Side-chain substitutions in a minibinder against a methyltransferase

The target was a SAM-dependent methyltransferase from Mycoplasmopsis cynos.

Target sequence: MSKIYVVGTPIGNLSDITIRALEILKNVPIIACEDTRVTQKLLDKYQIIGKKLITYNAFTEENYFIENNWLCFK

Starting binder sequence: PDAAVAIKVDSDGTLIVAFVKDDSLDFVFLPPPKASREDPKKIKRKVASAVIQVFRLVEDEIDDDDDFEIVVILNFGNPQ

Folding the sequences together gives this model.
């Protein structure tokens, strides 16, 4: 079964990451982030290795429609 | 019209994500500590944007027969 975790972090406050979020980062092979340099610094701090980093653009893609109280994205 | 991903927030404030074309995919959202000041509509849109982008990338790179796990790091607290 495939799984997508979304971990919210405060900008610039890596010390506030929760224990559960950190365990997810340690156990999940692929990490999607806005800036791989910021994420790599987090991984280095907690000595997490072996992760594949991919990037997404947090500023784009707001095309949606509303159906039965759902925000629907094609 | 068909959607690939649909998102809503229930009455408890829980974010519910449905993957219309992949019913075996689970979703877990861990909000940042102390960051509940964000507008719920903005949170929903930020989560949706990140999830759909990552889902599209996964469709291109991961075999449909393989299970995958991906964590998406989403930054909250950007000033506007």
């Amino acid at each position: 079964m495939s799984k997508i975790y979304v971990v919210g972090t405060p900008i610039g406050n890596l010390s506030d990451i929760t224990i559960r979020a950190l365990e997810i980062l340690k156990n999940v092979p692929i990490i999607a982030c806005e800036d791989t340099r910021v994420t790599q610094k987090l991984l280095d701090k907690y000595q997490i290795i072996g992760k594949k980093l991919i990037t997404y653009n947090a500023f784009t893609e707001e095309n949606y429609f509303i159906e039965n109280n759902w925000l629907c994205f094609k | 019209p068909d959607a690939a991903v649909a998102i809503k927030v229930d009455s408890d404030g829980t974010l519910i994500v449905a993957f219309v074309k992949d019913d075996s995919l689970d979703f877990v959202f861990l909000p940042p500590p102390k960051a509940s000041r964000e507008d719920p509509k903005k949170i929903k849109r930020k989560v949706a944007s990140a999830v759909i982008q990552v889902f599209r990338l996964v469709e291109d790179e991961i075999d449909d027969d393989d299970d995958f796990e991906i964590v998406v790091i989403l930054n909250f607290g950007n000033p506007q």

All structures and effects on binding described here were computed, not measured.

The first variant changed the binder's isoleucine 16 to methionine, alanine 18 to phenylalanine, aspartate 26 to alanine and arginine 45 to valine. Its predicted binding was judged equivalent to that of the starting design, which remained the running best. In the binder's second strand, Met16 lost contact with target Trp70, while Phe18 retained it. In the third strand, Ala26 gave up target Ser2 and Lys3, but Val45 in the helix gained target Leu71. Gains and losses may have cancelled.

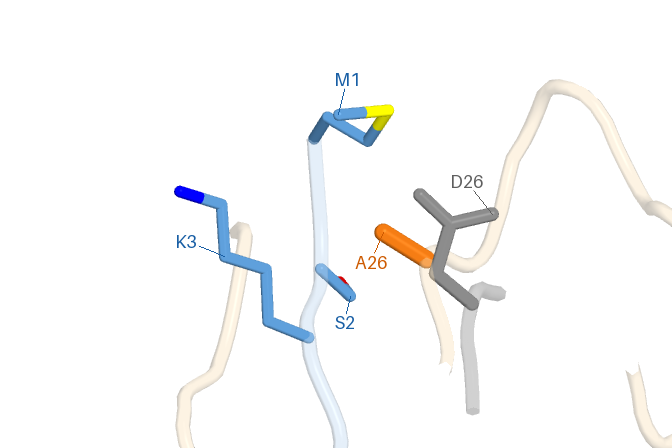
Aspartate 26 to alanine beside target Met1, Ser2 and Lys3, with the old side chain gray, the new one orange and target residues blue. In every panel, a dashed line is a polar contact in that particular model; the text counts only contacts that most of the models share.

Changing lysine 8 to leucine, proline 32 to glutamine, lysine 44 to phenylalanine and glutamine 53 to asparagine gave what was predicted to be a worse binder. Leu8 in the first strand no longer rested on target Trp70, and Phe44 in the helix traded target Leu71 for Ile66. New hydrogen bonds, from Gln32 to target Gly8 and from Asn53 to target Thr60, apparently did not compensate.

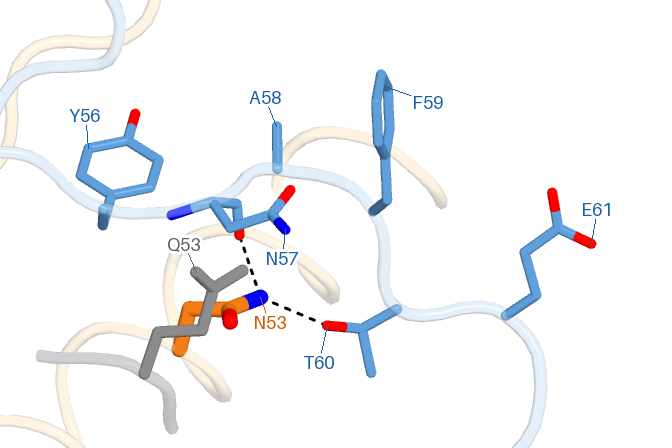
Glutamine 53 to asparagine, with target Tyr56 through Glu61.

Introducing glutamate 69 to valine and asparagine 75 to proline was expected to make binding far weaker. The complex could not be modelled reliably. Glu69 in the fourth strand had only grazed the target, whereas Asn75 in the following loop had hydrogen-bonded to target Thr9 and Glu34. Proline lacks a polar side chain and restricts the backbone, a plausible but unproven cause.

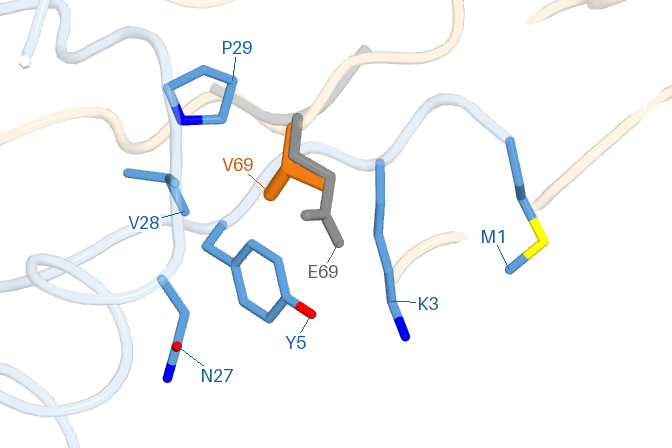
Glutamate 69 to valine, with target Lys3, Tyr5 and Val28.

A variant combining phenylalanine 27 to isoleucine, leucine 30 to valine, serine 49 to asparagine and isoleucine 70 to valine was compared with the running best. Its predicted binding was better, and all four substitutions were carried forward. Val30 and Val70 preserved the backbone pairing of the third and fourth strands with the target, and added contacts with target Val7 and Ile4, respectively. Ile27 largely withdrew from target Val6. In the helix, Asn49 hydrogen-bonded to the backbone of target Glu62 as well as Thr60. The longer polar side chain may have helped, as may the preference of beta-branched residues for strands.

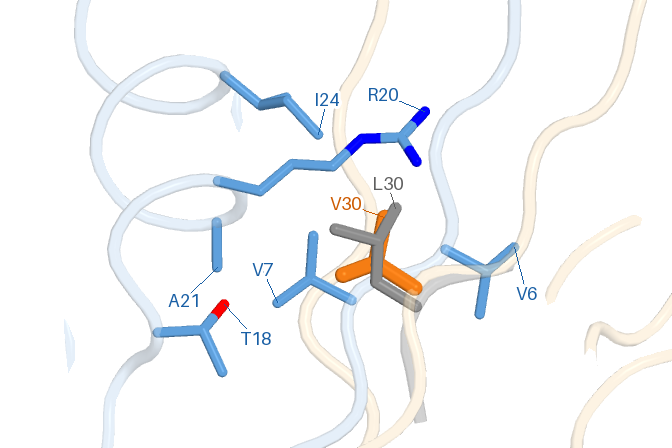
Leucine 30 to valine, with target Val6, Val7 and Arg20.

With isoleucine 73 to leucine and phenylalanine 76 to tyrosine, the prediction was for a far worse binder. No dependable bound arrangement emerged. Ile73 in the fourth strand had lain against target Ile31, Cys33 and Thr39, and Phe76 in the following loop against target Gly8. Those contacts did not explain so large an effect from conservative substitutions.

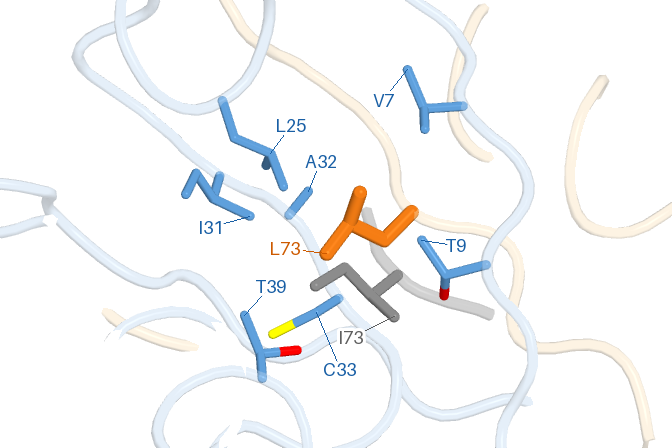
Isoleucine 73 to leucine, with target Ile31, Cys33 and Thr39.

Changing alanine 48 to glycine and asparagine 78 to tyrosine was expected to weaken binding greatly. The binder's placement became uncertain. Ala48 had touched target Phe73, while the loop residue Asn78 had scarcely reached target Ile11. Glycine may have removed useful packing and loosened the helix, although the tyrosine could also have been responsible.

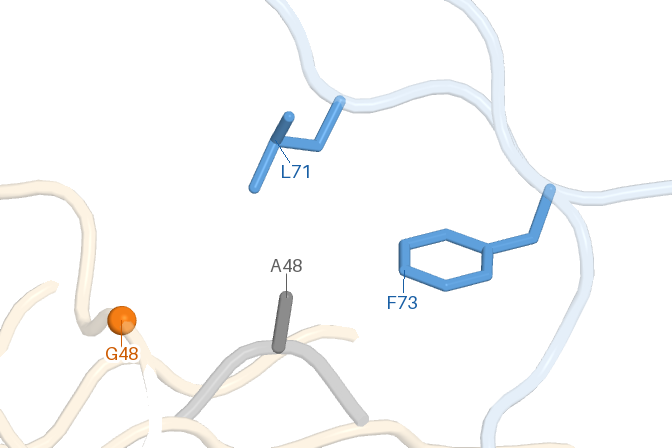
Alanine 48 to glycine near target Leu71 and Phe73, with the variant laid onto the earlier design's pose.

The variant with glutamate 61 to glutamine and glutamate 69 to methionine was judged equivalent in predicted binding, and was not retained. In the helix, Gln61 replaced a salt bridge to target Lys52 with a neutral hydrogen bond. Met69 settled against target Tyr5 and Val28, which glutamate had only brushed. The added nonpolar contact may have offset the lost charge pair.

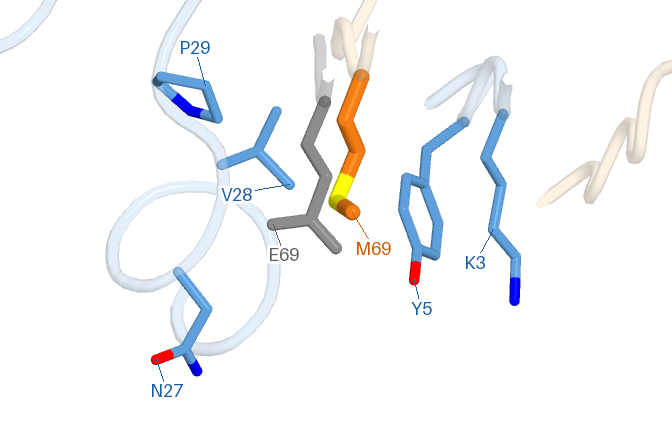
Glutamate 69 to methionine, with target Lys3, Tyr5 and Val28.

Serine 24 to glutamine, glutamine 53 to glutamate, phenylalanine 68 to asparagine and isoleucine 73 to aspartate together gave a binder predicted to be far worse. It could not be placed with confidence. In the fourth strand, Phe68 had covered target Ile4, and Ile73 had met target Ile31 and Cys33. Burying a charged aspartate in such nonpolar surroundings was a likely penalty, though it was not tested alone.

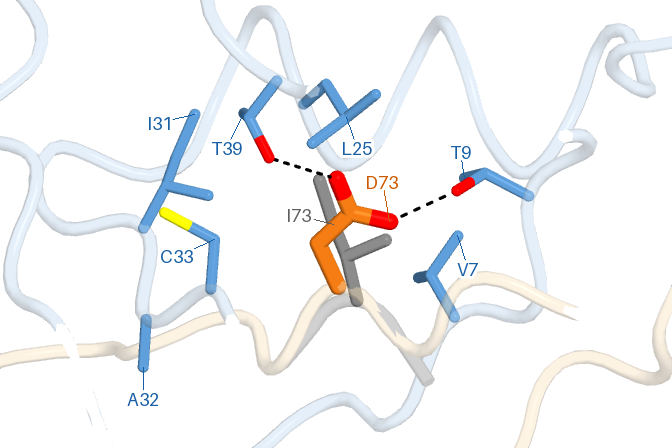
Isoleucine 73 to aspartate, with target Ile31, Cys33 and Thr39.

Introducing alanine 18 to arginine, leucine 57 to lysine, isoleucine 73 to leucine and leucine 74 to isoleucine was expected to tighten binding, and this variant became the running best. Leu73 kept target Ile31 and Thr39, left Cys33, and reached target Val7, Thr9 and Leu25, suggesting a fuller fit in this largely hydrophobic pocket. Ile74 added a hydrogen bond from its backbone to target Thr9. In the helix, Lys57 exchanged packing against target Ile54 and Tyr56 for a hydrogen bond to the backbone of target Thr55, while Arg18 stayed on target Trp70. No single substitution could be credited, but Leu73 had fared badly alongside Tyr76, so the accompanying changes evidently mattered.

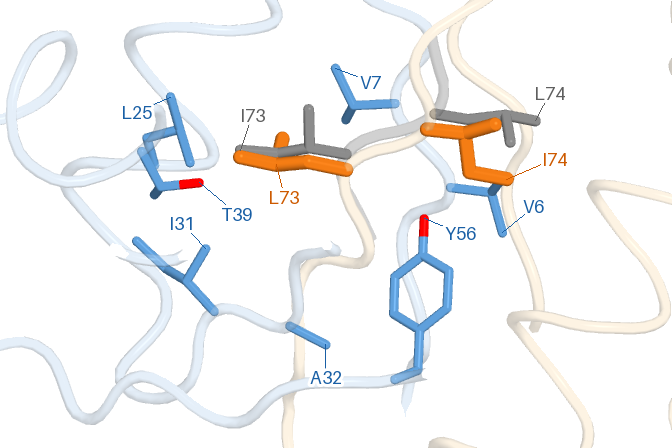
Isoleucine 73 to leucine and leucine 74 to isoleucine, with target Val6, Val7, Leu25 and Ile31.

The next variant carried lysine 46 to leucine, aspartate 67 to leucine, phenylalanine 68 to tyrosine and glutamate 69 to leucine. Its computed binding was far worse. At the entrance to the fourth strand, Leu67 lost the hydrogen bond to target Met1, and Tyr68 lost both packing against target Ile4 and backbone pairing with target Lys3. Leu46 and Leu69 hardly met the target, so their hydrophobic surface probably offered little in return.

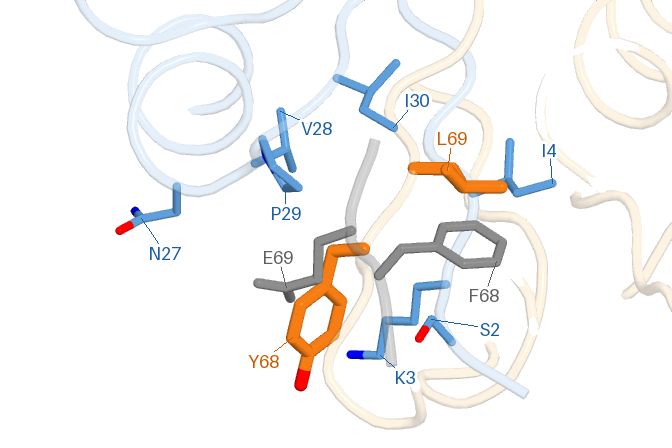
Glutamate 69 to leucine and phenylalanine 68 to tyrosine, with target Ser2, Lys3, Ile4 and Ile30.

For valine 28 to glutamate with phenylalanine 29 to tyrosine, the prediction was a better binder, and both substitutions were carried forward. Glu28 in the third strand kept the backbone bonds to target Ile4 and Val6 and the contact with target Tyr5, while adding salt bridges to target Lys3 and Arg20. Tyr29 lay against target Val6 as phenylalanine had. Charge complementarity was therefore the likelier explanation, although the substitutions were not separated.

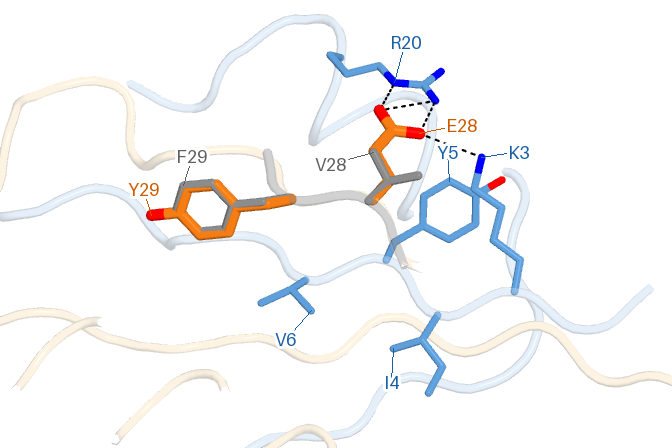
Valine 28 to glutamate and phenylalanine 29 to tyrosine, with target Lys3, Val6 and Arg20.

Changing alanine 6 to glutamate, lysine 44 to glutamate, alanine 50 to glycine and aspartate 67 to glutamate was expected to weaken binding. Glu6 and Glu67 maintained the contacts with target Trp70 and Met1, respectively. In the helix, however, Glu44 lost target Leu71 and Phe73, and Gly50 nearly lost target Tyr56. Lysine's long hydrocarbon stem and alanine's methyl group probably suited these nonpolar partners better.

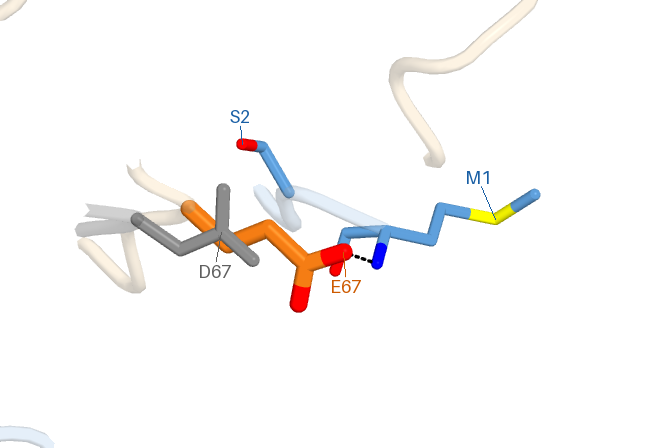
Aspartate 67 to glutamate, with target Met1 and Ser2.

A variant with phenylalanine 55 to leucine and phenylalanine 76 to tyrosine was set against the running best, and its predicted binding was worse. Leu55 in the helix made fuller contact with target Ile4, and Tyr76 remained on target Gly8, so local contacts offered no explanation. Elsewhere, binder Ile7 lost target Phe73, and binder Lys41 lost its hydrogen bond to target Tyr64.

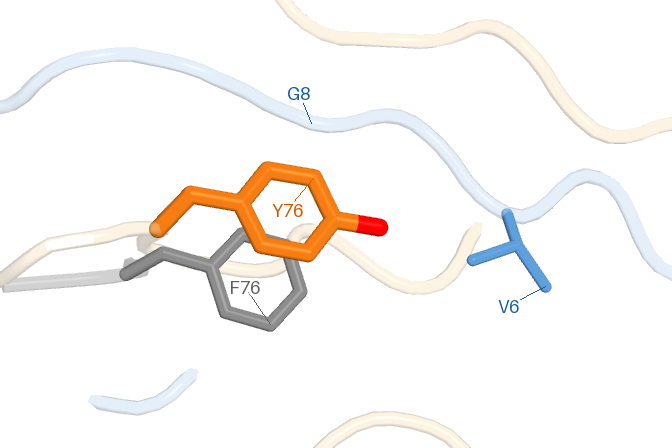
Phenylalanine 76 to tyrosine, with target Val6 and Gly8.

Alanine 3 to lysine, leucine 25 to methionine, phenylalanine 55 to tyrosine and asparagine 78 to leucine yielded a binder predicted to be worse. In the binder's loops, Lys3 lost the contact with target Phe65, and Met25 kept target Ser2 and Ile4 but lost target Lys3. Tyr55 gained packing against target Ile4 and Phe73, apparently too little to make up the difference.

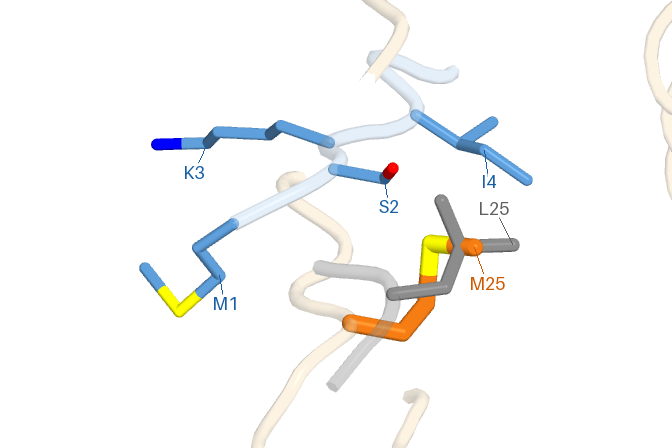
Leucine 25 to methionine, with target Met1 through Ile4.

Introducing alanine 3 to tyrosine and proline 31 to aspartate, both in loops, was expected to make binding much weaker. Tyr3 retained target Phe65 and added Cys72, while Asp31 only skimmed target Thr18. Binder Val30 lost its backbone bond to target Gly8, and binder Pro32 lost its packing there. The rigid Pro31 may have positioned these neighbors despite making little contact itself.

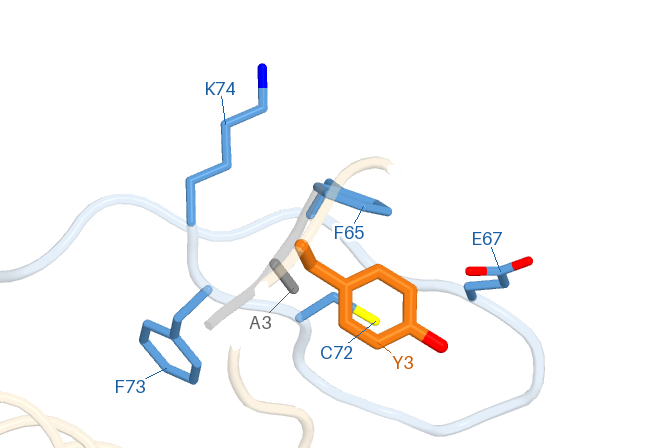
Alanine 3 to tyrosine, with target Phe65, Cys72 and Phe73.

The variant with alanine 50 to valine and phenylalanine 55 to serine was judged far worse in modelled binding. Neither new residue held a consistent contact with the target, and the packing of position 50 against target Tyr56 disappeared. Valine suits helices less well than alanine, and serine removed a large nonpolar group, so either could have disturbed the seating of the helix.

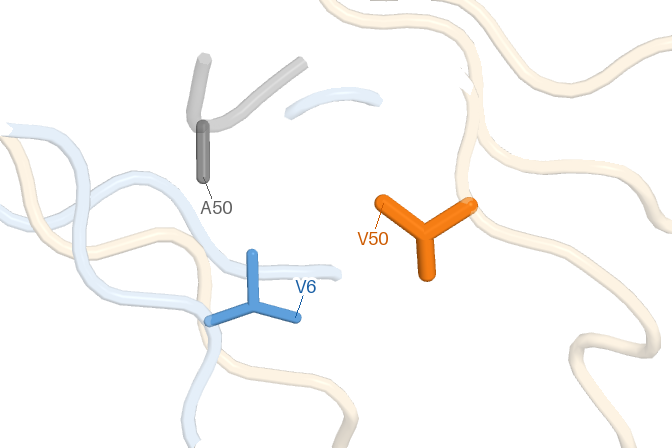
Alanine 50 to valine near target Val6, with the old binder laid onto the new pose.

With serine 24 to aspartate and glutamine 53 to valine, the prediction was a far worse binder. Loop position 24 remained at the margin of the interface. Val53 touched target Tyr56 and Phe59 but could not reproduce glutamine's hydrogen bond to the backbone of target Asn57, and binder Asn49 lost its bond there too. The helix probably benefited from these polar attachments.

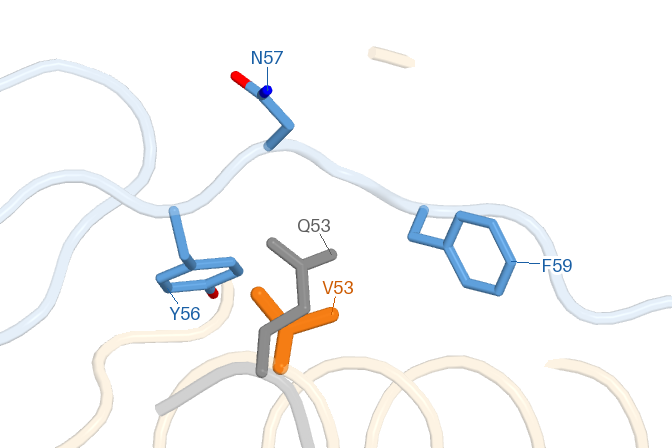
Glutamine 53 to valine, with target Tyr56, Asn57 and Phe59.

Changing alanine 6 to leucine and phenylalanine 68 to glutamate was expected to leave binding about the same, and the running best was unchanged. Leu6 in the first strand touched target Cys72 as well as Trp70. Glu68 lost target Lys3 and Ile4 but paired with the backbone of target Ser2. An aromatic ring at position 68 thus seemed dispensable, at least alongside Leu6.

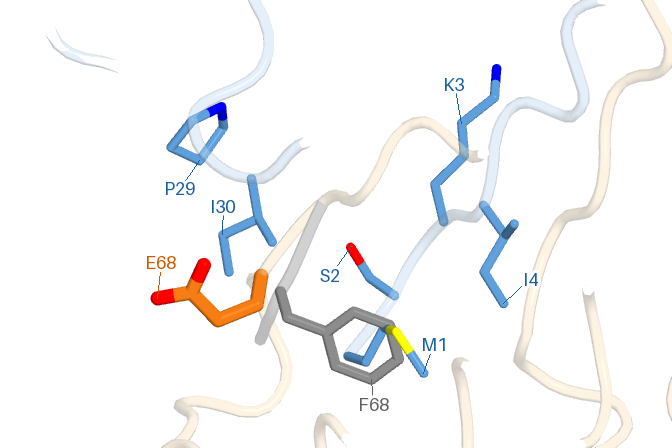
Phenylalanine 68 to glutamate, with target Ser2, Lys3 and Ile4.

The best design overall was the one that acquired Glu28 and Tyr29, having already gained Arg18, Ile27, Val30, Asn49, Lys57, Val70, Leu73 and Ile74. Its interface was modelled confidently, and its predicted binding was far better than that of the starting design.

Final binder sequence: PDAAVAIKVDSDGTLIVRFVKDDSLDIEYVPPPKASREDPKKIKRKVANAVIQVFRKVEDEIDDDDDFEVVVLINFGNPQ

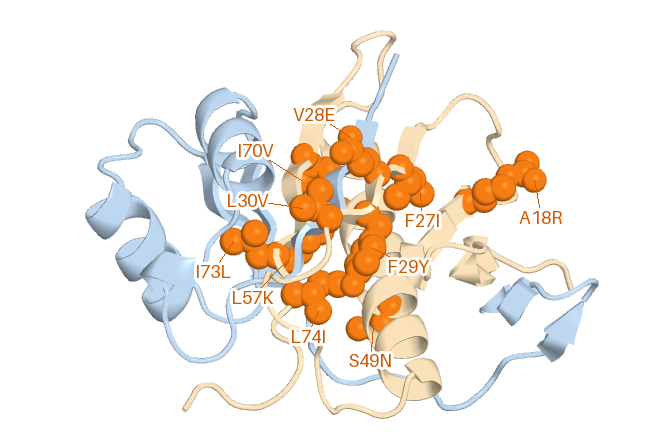
The whole final complex, with the target pale blue, the binder pale orange and side chains that differ from the start as orange spheres.

The predictions favored a binder that paired its backbone with the target's strands. Binder positions 26 to 30 and 68 to 74 flanked the target segment from Ser2 to Thr9, while positions 4 to 7 paired with target Leu71 and Phe73. The favored strand side chains were mostly aliphatic: valine at 30 and 70, isoleucine at 74, and leucine at 73 in the pocket lined by target Val7, Leu25 and Ile31. Alongside these came glutamate at 28, within reach of target Lys3 and Arg20, and an aromatic ring at 29 against target Val6. In the helix, the predictions favored lysine at 44 and alanine at 48 against target Phe73, alanine at 50 against target Tyr56, and amides at 49 and 53 to bond with the backbone of target Asn57.

The predictions disfavored variants with glycine in the binder's helix, valine at 50 or 53, aspartate at 73, proline at 75, tyrosine at 76, or replacements of binder Ala3, Pro31, Lys44 or Phe55. Because every variant carried more than one substitution, these preferences remained inferences from combinations.